# Shaping an antibody against an archaeal NYN domain

Our target was an NYN domain-containing protein from an unclassified member of the Euryarchaeota, possibly just one domain of the full protein. The site was a largely helical surface, bordered by strands and loops.

The target sequence: MESHTFHTIKNCLGKKVDALKLAKLLSTGRNVAQVHYFSSEDPSNLKQKRYHDYLERSGILVHTYPLVERQAKIYCPTCHSEVKPYCEKCNLPVELPPHKSKTIDIDLATTIQYTAPQYDEAMIVSGDQDFVPVIKYIRSQLGKRVTIAAFKKTLSYVLERNCNEKIELDDKIPEFCL

The starting antibody Fv, VH and VL: VH: QVQLVQSGAEVKKPGSSVKVSCKASGGNINIFFISWVRQAPGQGLEWMGWILSALDLSNYAQKFQGRVIITADESSNTAYMELNSLKSEDTAVYYCAKHELLLYDLRRGYAIIALQIWGQGTMVTVSS VL: DIVLTQTPLSLPVSLGDQASISCRSSQSLVDKYGNNLLHWYLQKPGQSPKLLIYKASNRLSGVPDRFSGSGSGTDFTLKISRVEAEDLGVYFCSQVGEGLIFTFGAGTKLELK

Co-folded model of the target and the binder:
């Protein structure tokens, strides 16, 4: 059974994850052919850039994106102009919450889909609770086995829904947390 | 082989909407990245957006943000492009196209994606 | 947004001529691995576009070797060593950016004198 690992996890108990140590830990007992790591990158953050270079030199396939934050926008269904909402009582503008970048989700989906002929198992390493759609996609649409490596709080929700195997990271934090 | 067959030509008035269909055969549209590209008469190609229905992911060209809606229906194996508030400048042939992987570099972990499989095109004419 | 500028917009030729088409990008198309991510399409009259060359210089299977692509960074060229009747049509350069955002040049119409 050949596995690809897809890392989106960044933090552990307020500290940074060492993705290489975590990947090595998770490779025990598996034939892991590729490790993919997905992160936004601020060009002015030299420490982050050195960390990404470290991962690449270690054989991890690093996917980086410019750090982007967008304001949410509403459009009129009739004239299609941008609408700026306001409160009727105080007549002040209402700021919408920021729109999350799609770039990482798109690249993750592209990589998972297009490398699928090369693996039998996808290992998703995430601290994000809302990856059920990705797991369902891999199992039901791509027909691959899915293993989730995450913290206990995340795992109980995900396991009840969709994955083949879970790996609980909580008791292993000293091995990969910087 | 995957094939894409589009709906027939349409004539529309300014201010109205058009919804063009793109039916797939030889595969499940739910797992395809489907782009829409238009071409005004005598003009170049203009990318409008894409959808991957299985993950509810899409992206749109900035020019069309707010006017174009791209959807897919798994049960009919059909993708749709709806363009609202039509203007005479929207007169064009509209194509759907499936994304294709041309190369995956295993050593570097990146993919080369292009538009290889195209529908036959749908002429949309906007006139008063 | 990336802008691709093609020259010339029209290229009249006789059969057997060499043809040369230029594409200039507003931004470098070199990725972090040194690949030039520019592609070339041909649209024959009444047909959908077809990919000819990817990554600046790589011909797709079935594309005749009279087609060659070159260039790097922001400046790219497509050459046809001996134009045949089946080569007539509109040539587009294209790139794919982050978020799978596609951009096309305005096209170069290769036509008989």
């Amino acid at each position: 059974m050949e596995s690809h690992t897809f890392h989106t996890i960044k933090n552990c108990l307020g500290k940074k994850v060492d993705a290489l140590k975590l990947a090595k830990l998770l490779s025990t007992g598996r034939n892991v052919a590729q490790v993919h790591y997905f992160s936004s990158e601020d060009p002015s953050n030299l420490k982050q850039k050195r960390y990404h270079d470290y991962l690449e030199r270690s054989g991890i396939l690093v996917h980086t994106y410019p750090l982007v934050e967008r304001q949410a926008k509403i459009y009129c269904p009739t004239c299609h102009s941008e609408v700026k909402p306001y409160c009727e009582k105080c007549n002040l503008p209402v700021e919408l919450p920021p729109h999350k970048s799609k770039t990482i989700d798109i690249d993750l989906a592209t990589t998972i889909q297009y490398t699928a002929p090369q693996y039998d198992e996808a290992m998703i390493v995430s601290g994000d609770q809302d990856f059920v759609p990705v797991i369902k996609y891999i199992r039901s649409q791509l027909g691959k086995r899915v293993t989730i490596a995450a913290f206990k709080k995340t795992l109980s929700y995900v396991l009840e829904r969709n994955c083949n195997e879970k790996i609980e990271l909580d008791d292993k934090i000293p091995e990969f947390c910087l | 082989q995957v094939q894409l067959v589009q709906s027939g030509a349409e004539v529309k008035k300014p201010g109205s909407s058009v919804k063009v269909s793109c039916k797939a055969s030889g595969g499940n549209i739910n797992i395809f990245f489907i782009s829409w590209v238009r071409q005004a008469p005598g003009q170049g190609l203009e990318w409008m957006g894409w959808i991957l229905s299985a993950l509810d992911l899409s992206n749109y060209a900035q020019k069309f943000q707010g006017r174009v809606i791209i959807t897919a229906d798994e049960s009919s194996n059909t993708a749709y492009m709806e363009l609202n508030s039509l203007k005479s400048e929207d007169t064009a042939v509209y194509y759907c196209a499936k994304h294709e992987l041309l190369l995956y570099d295993l050593r570097r972990g990146y993919a080369i994606i292009a538009l290889q499989i195209w529908g036959q095109g749908t002429m949309v004419t906007v006139s008063s | 947004d990336i802008v691709l500028t093609q020259t010339p917009l029209s290229l009249p030729v006789s059969l057997g001529d060499q043809a040369s088409i230029s594409c200039r990008s507003s931004q470098s198309l070199v990725d972090k691995y040194g690949n030039n991510l520019l592609h070339w399409y041909l649209q024959k009259p009444g047909q959908s576009p077809k990919l000819l060359i990817y990554k600046a210089s790589n011909r797709l299977s079935g594309v005749p070797d009279r087609f060659s692509g070159s260039g790097s960074g922001t400046d790219f060229t497509l050459k046809i060593s001996r134009v045949e009747a089946e080569d007539l049509g509109v040539y587009f350069c294209s790139q794919v950016g982050e978020g799978l955002i596609f951009t096309f040049g305005a096209g170069t119409k290769l036509e008989l004198k």

Residues are numbered sequentially along each chain, without an antibody numbering scheme. Every structure and every change in binding here came from computation, and none was observed in an experiment.

At the start, the VH loops lay across the target's helices, around Ile106, Thr110, Gln113, Tyr114 and Tyr137, while VL reached Glu56, Pro66 and Ile106. At each step, a script mutated the best design so far, which I'll call the reference.

## Step 1: VH F33R

We began with VH F33R in CDR-H1, and the prediction was a far worse binder. The phenylalanine had rested against the target's Thr110, Gln113 and Tyr114. With arginine, the complex could not be placed reliably, so there were no new contacts to inspect. Plausibly, this uncharged patch offered nothing to compensate for burying a positive charge.

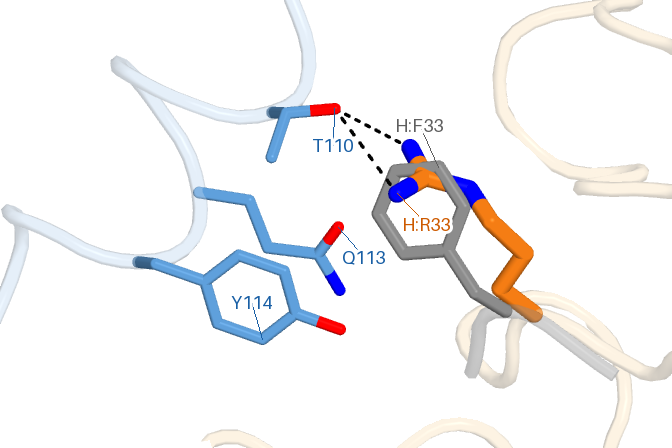
VH F33R near the target's Thr110, Gln113 and Tyr114, with the old side chain in gray, the new one in orange and target residues in blue. In every panel, a dashed line is a polar contact in that particular model; the text goes by what most predictions agree on, which may be fewer bonds.

## Step 2: VH L52I, L101F and G109D

As a result of VH L52I, L101F and G109D, predicted affinity fell steeply. Leu52 in CDR-H2 had only grazed the target's Ala109, Gln113 and Tyr137. In CDR-H3, Leu101 had leaned on the target's Tyr114, and Gly109 had skimmed its His36, Leu61 and His63. Again, no trustworthy arrangement emerged. Branching, bulk and charge had arrived together, so I can't single out a cause.

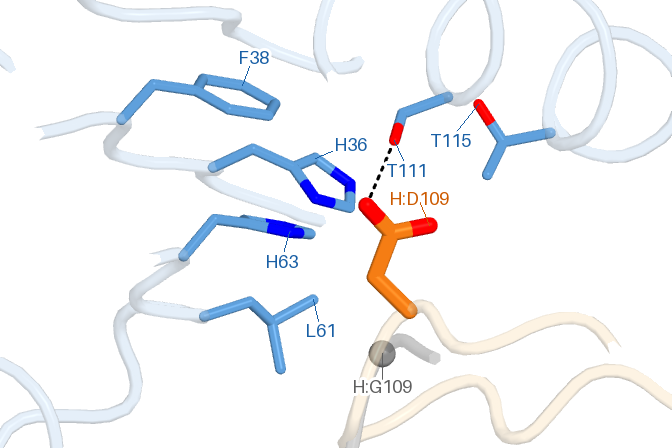
VH G109D with the target's His36, Phe38, Leu61, His63, Thr111 and Thr115.

## Step 3: VH L52D

The VH L52D variant's modelled grip was far looser than before. Leucine's light contact with the target's Ala109, Gln113 and Tyr137 gave way to an uncertain binding mode. A carboxylate is costly to strip of water, and these neighbours probably could not repay that cost. The starting design remained the reference.

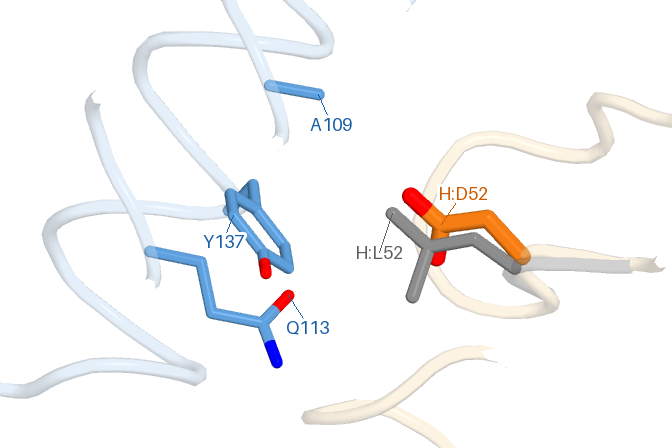
VH L52D, laid onto the earlier design's pose, beside the target's Ala109, Gln113 and Tyr137.

## Step 4: VH L52F

For mutant VH L52F, computed binding was enhanced. Where leucine had merely brushed the target's Ala109, Gln113 and Tyr137, phenylalanine settled against them. I read this as an underfilled space that suited a larger, flat, nonpolar side chain. This design became the reference.

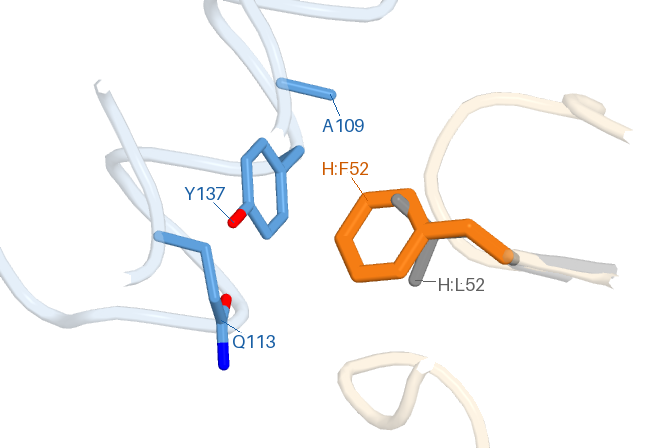
VH L52F with the target's Ala109, Gln113 and Tyr137.

## Step 5: VH H99M

When VH H99M was introduced in CDR-H3, the complex was predicted to be tighter. Yet histidine and methionine both made only glancing contact with the target's Tyr114, so the local contacts don't explain it.

Elsewhere, VH Ile113 gained contact with the target's Thr110, VH Asn84 met His80, and VL Lys32 formed a hydrogen bond to the backbone of Val62. VH Asn28 lost its hydrogen bond to Gln141. Perhaps the flexible methionine let the loop settle differently. Met99 was carried forward with Phe52.

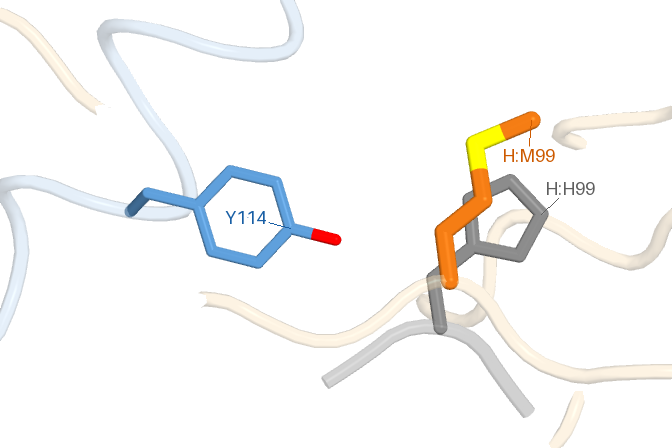
VH H99M beside the target's Tyr114.

## Step 6: VL L100Y

Following VL L100Y in CDR-L3, the antibody was expected to bind much less tightly. Leucine had sat against the target's Ile106. Tyrosine kept that contact and added packing and a hydrogen bond with Thr110, while VH Ala111 gained contact with Tyr114.

But look at the neighbours: VH Phe33 came off the target's Tyr114, and VH Ile113 came off Thr110. The larger ring may have made its own contacts by displacing more valuable ones. Leucine stayed.

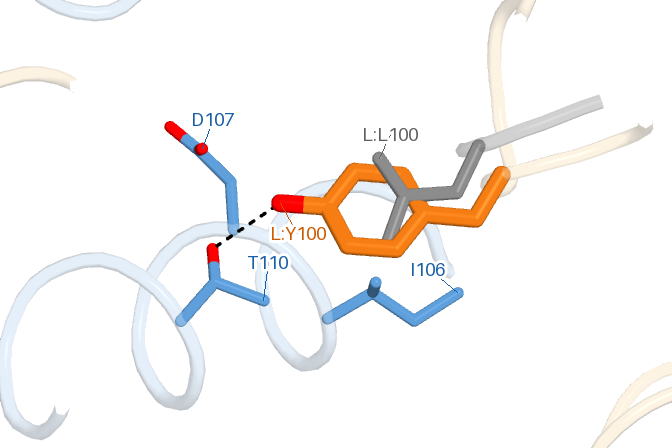
VL L100Y with the target's Ile106, Asp107 and Thr110.

## Step 7: VH F33Y

VH F33Y, which added just a hydroxyl, probably made a worse binder. In the reference, phenylalanine lay against the target's Ala109, Thr110 and Tyr114. Tyrosine traded that packing for a hydrogen bond to the backbone of Thr110, and VH Ile113 lost touch with the same threonine. Accommodating the hydroxyl seems to have pulled the ring out of its seat, so the mutation was dropped.

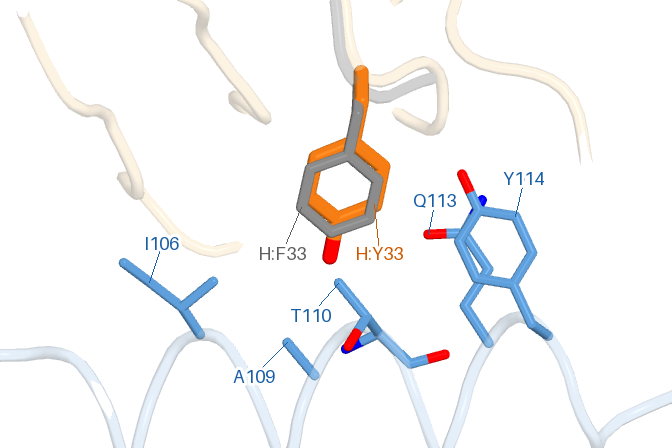
VH F33Y among the target's Ile106, Ala109, Thr110, Gln113 and Tyr114.

## Step 8: VH I31N, R107G and I113L

With VH I31N, R107G and I113L, computed affinity decreased. In CDR-H1, Asn31 kept the backbone hydrogen bond to the target's Gln113, but exchanged isoleucine's packing on Tyr137 and Gln141 for a hydrogen bond to Gln141. In CDR-H3, position 107 still only skirted the target's Leu61, and Leu113 preserved the contacts with Thr110 and Tyr114. VH Phe33, however, slipped off Tyr114.

Lost nonpolar contact could account for this, as could a floppier loop containing glycine. The mutations weren't separated, and none was kept.

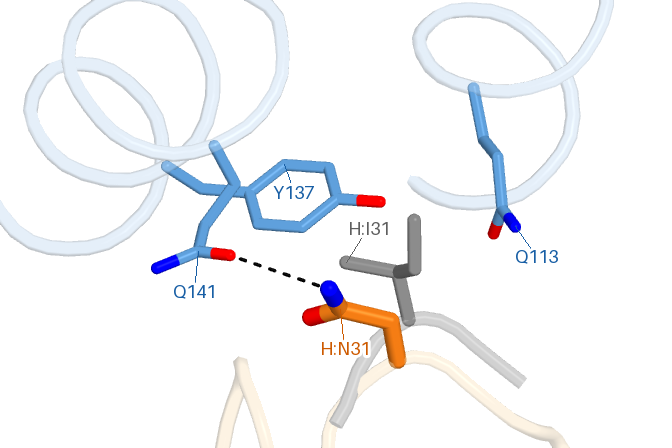
VH I31N with the target's Gln113, Tyr137 and Gln141.

## Step 9: VH L103Q

The VH L103Q variant's predicted grip was about as tight as before. Neither leucine nor glutamine made lasting contact with the target from this CDR-H3 position, which presumably explains why polarity mattered so little. The reference was unchanged.

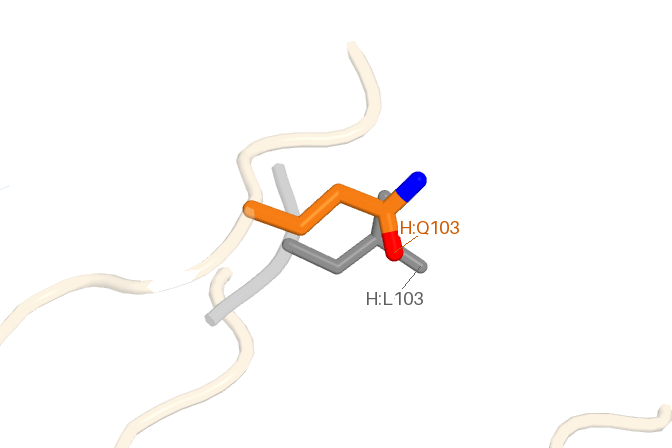
VH L103Q, with no target residue close enough to be drawn.

## Step 10: VH L106V

For mutant VH L106V, also in CDR-H3, modelled binding was diminished. Leucine had reached the target's Gln118. The shorter valine gave that up, and its backbone formed a hydrogen bond to Gln34 instead. Either the lost reach or the effect of valine's branching on the loop may have outweighed that bond. Leucine was retained.

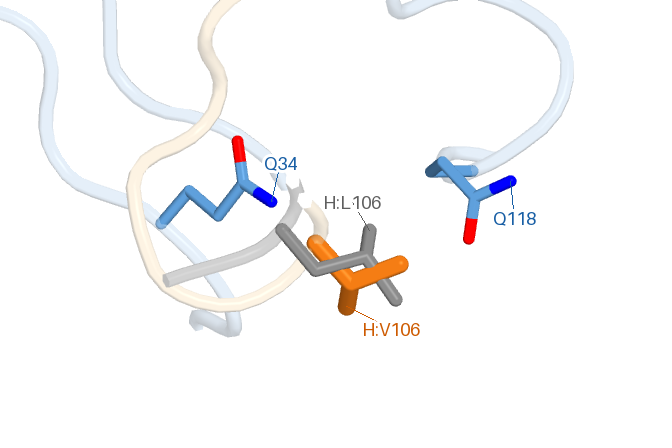
VH L106V with the target's Gln34 and Gln118.

## Step 11: VH D105S and A111L, VL E98Y

When VH D105S, VH A111L and VL E98Y were introduced, the computed complex was tighter. In CDR-H3, position 105 had no persistent target contact before or after. Ala111 had hardly reached the target's Tyr114, whereas Leu111 nestled against both Thr110 and Tyr114. In CDR-L3, Tyr98 kept glutamate's contacts with the target's Tyr65 and Pro66, though not Thr103.

Leucine may have filled a gap, and an aromatic ring is a natural partner for tyrosine and proline. Removing negative charges could also have helped. We can't divide the credit, and all three mutations entered the reference.

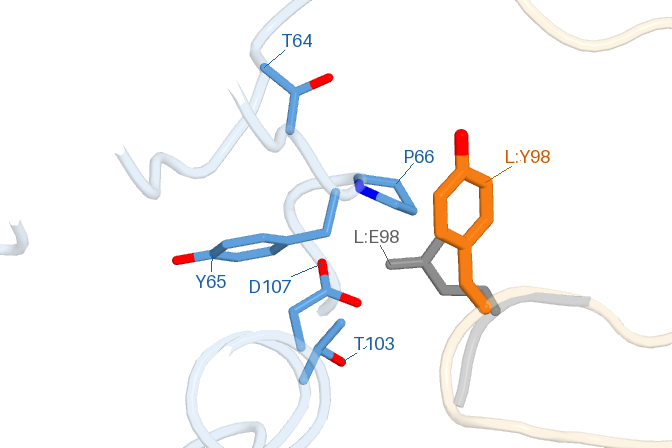
VL E98Y with the target's Thr64, Tyr65, Pro66, Thr103 and Asp107.

## Step 12: VH G109S and I113L, VL L100Y

Following VH G109S, VH I113L and VL L100Y, the antibody was predicted to bind far less tightly. Ser109 pressed against the target's Leu61 and His63, which glycine had only skimmed, but Leu113 lost isoleucine's hold on Tyr114. VL Tyr100 stayed on the target's Ile106, left Thr110 and formed a hydrogen bond to Asp107.

Nearby, VH Leu57 gained contact with Ile106, while VH Phe33 lost Ala109 and Tyr114, and VH Tyr104 lost its packing on Gln34. The disturbance of Phe33 echoed step 6, making VL L100Y a suspect, though the other mutations may have contributed. None went forward.

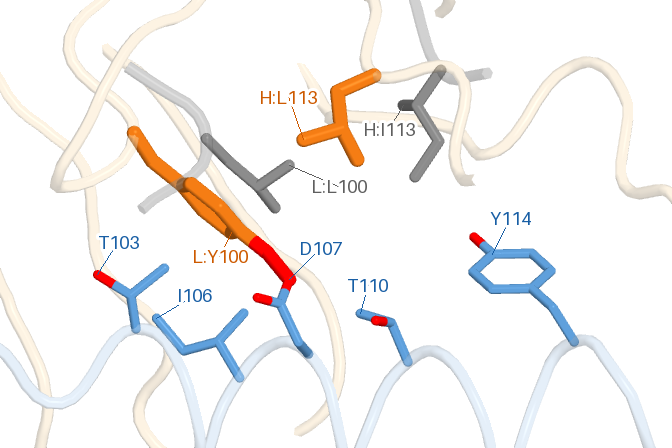
VL L100Y and VH I113L with the target's Thr103, Ile106, Asp107, Thr110 and Tyr114.

## Step 13: VH F52L

VH F52L restored the original leucine and probably made a worse binder. Phenylalanine's firm contact with the target's Gln113 and Tyr137 faded to a light touch. VH Ala54 picked up Gln141, but VH Ile31 lost Tyr137, and VH Tyr104 no longer rested on Gln34. This supported the idea that the ring filled a space leucine could not, and Phe52 stayed.

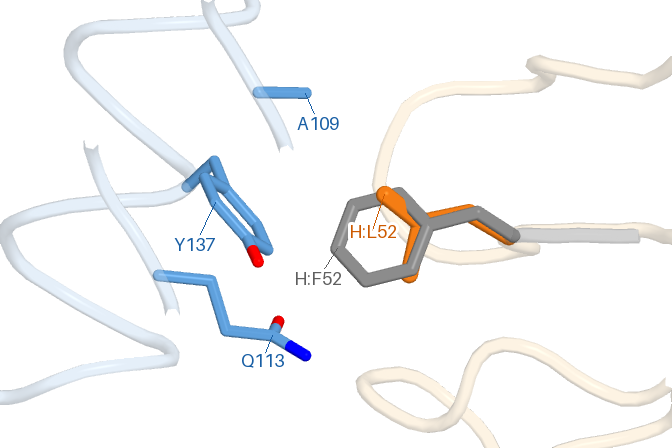
VH F52L beside the target's Ala109, Gln113 and Tyr137.

## Step 14: VH F33Y

As a result of VH F33Y on the newer reference, predicted affinity decreased. Phenylalanine had spanned the target's Ala109, Thr110, Gln113 and Tyr114. Tyrosine held only Thr110, with a hydrogen bond to its backbone, and VH Tyr104 lost its packing on Gln34. Once more, a polar bond appeared a poor exchange for broad contact, and phenylalanine remained.

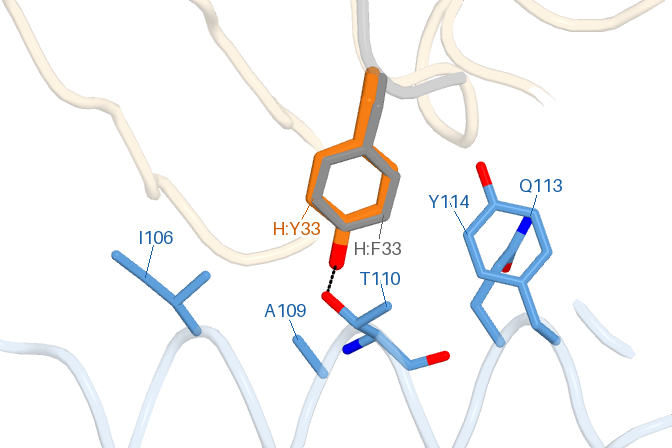
VH F33Y with the target's Ile106, Ala109, Thr110, Gln113 and Tyr114.

## The resulting design

The best design came from step 11 and carried VH L52F, H99M, D105S and A111L, plus VL E98Y. It was predicted to bind far better than the start, with a confidently modelled interface.

Its sequences: VH: QVQLVQSGAEVKKPGSSVKVSCKASGGNINIFFISWVRQAPGQGLEWMGWIFSALDLSNYAQKFQGRVIITADESSNTAYMELNSLKSEDTAVYYCAKMELLLYSLRRGYLIIALQIWGQGTMVTVSS VL: DIVLTQTPLSLPVSLGDQASISCRSSQSLVDKYGNNLLHWYLQKPGQSPKLLIYKASNRLSGVPDRFSGSGSGTDFTLKISRVEAEDLGVYFCSQVGYGLIFTFGAGTKLELK

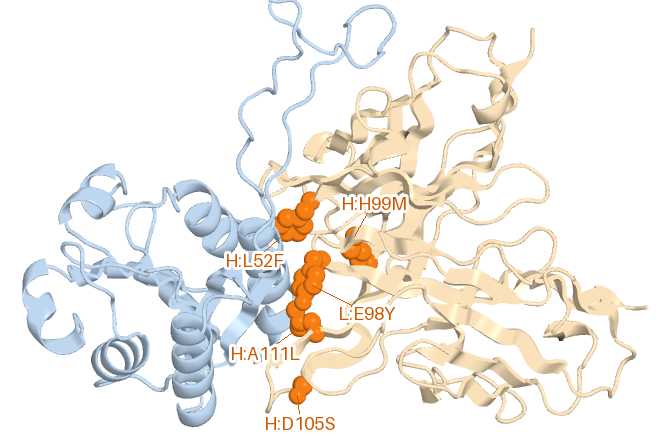
The final complex, with the target in pale blue, the antibody in pale orange and side chains that differ from the start as orange spheres.

## What this target wants

So what did the predictions favor? Above all, well-fitted nonpolar side chains along the target's helices. VH Phe33 covered the stretch from Ala109 to Tyr114, and VH Phe52 lay against Gln113 and Tyr137, with the clearest evidence behind those two rings. VL Leu100 suited Ile106 and Thr110, and VH Leu106 was preferred to valine.

Met99 in VH was favored for less clear reasons. VH Leu111, on Thr110 and Tyr114, and VL Tyr98, on Tyr65 and Pro66, were supported only as a package with VH Ser105. Other modelled anchors were never tested alone: VH Ile31 and Leu55 on Tyr137, VH Leu101 and Ile113 on Tyr114, VH Tyr104 at Gln34, and VL Lys32 in a salt bridge with Glu56.

The predictions argued against arginine or tyrosine at VH 33, aspartate at VH 52 and tyrosine at VL 100. Above all, they warned against gaining a hydrogen bond at the expense of the packing around it.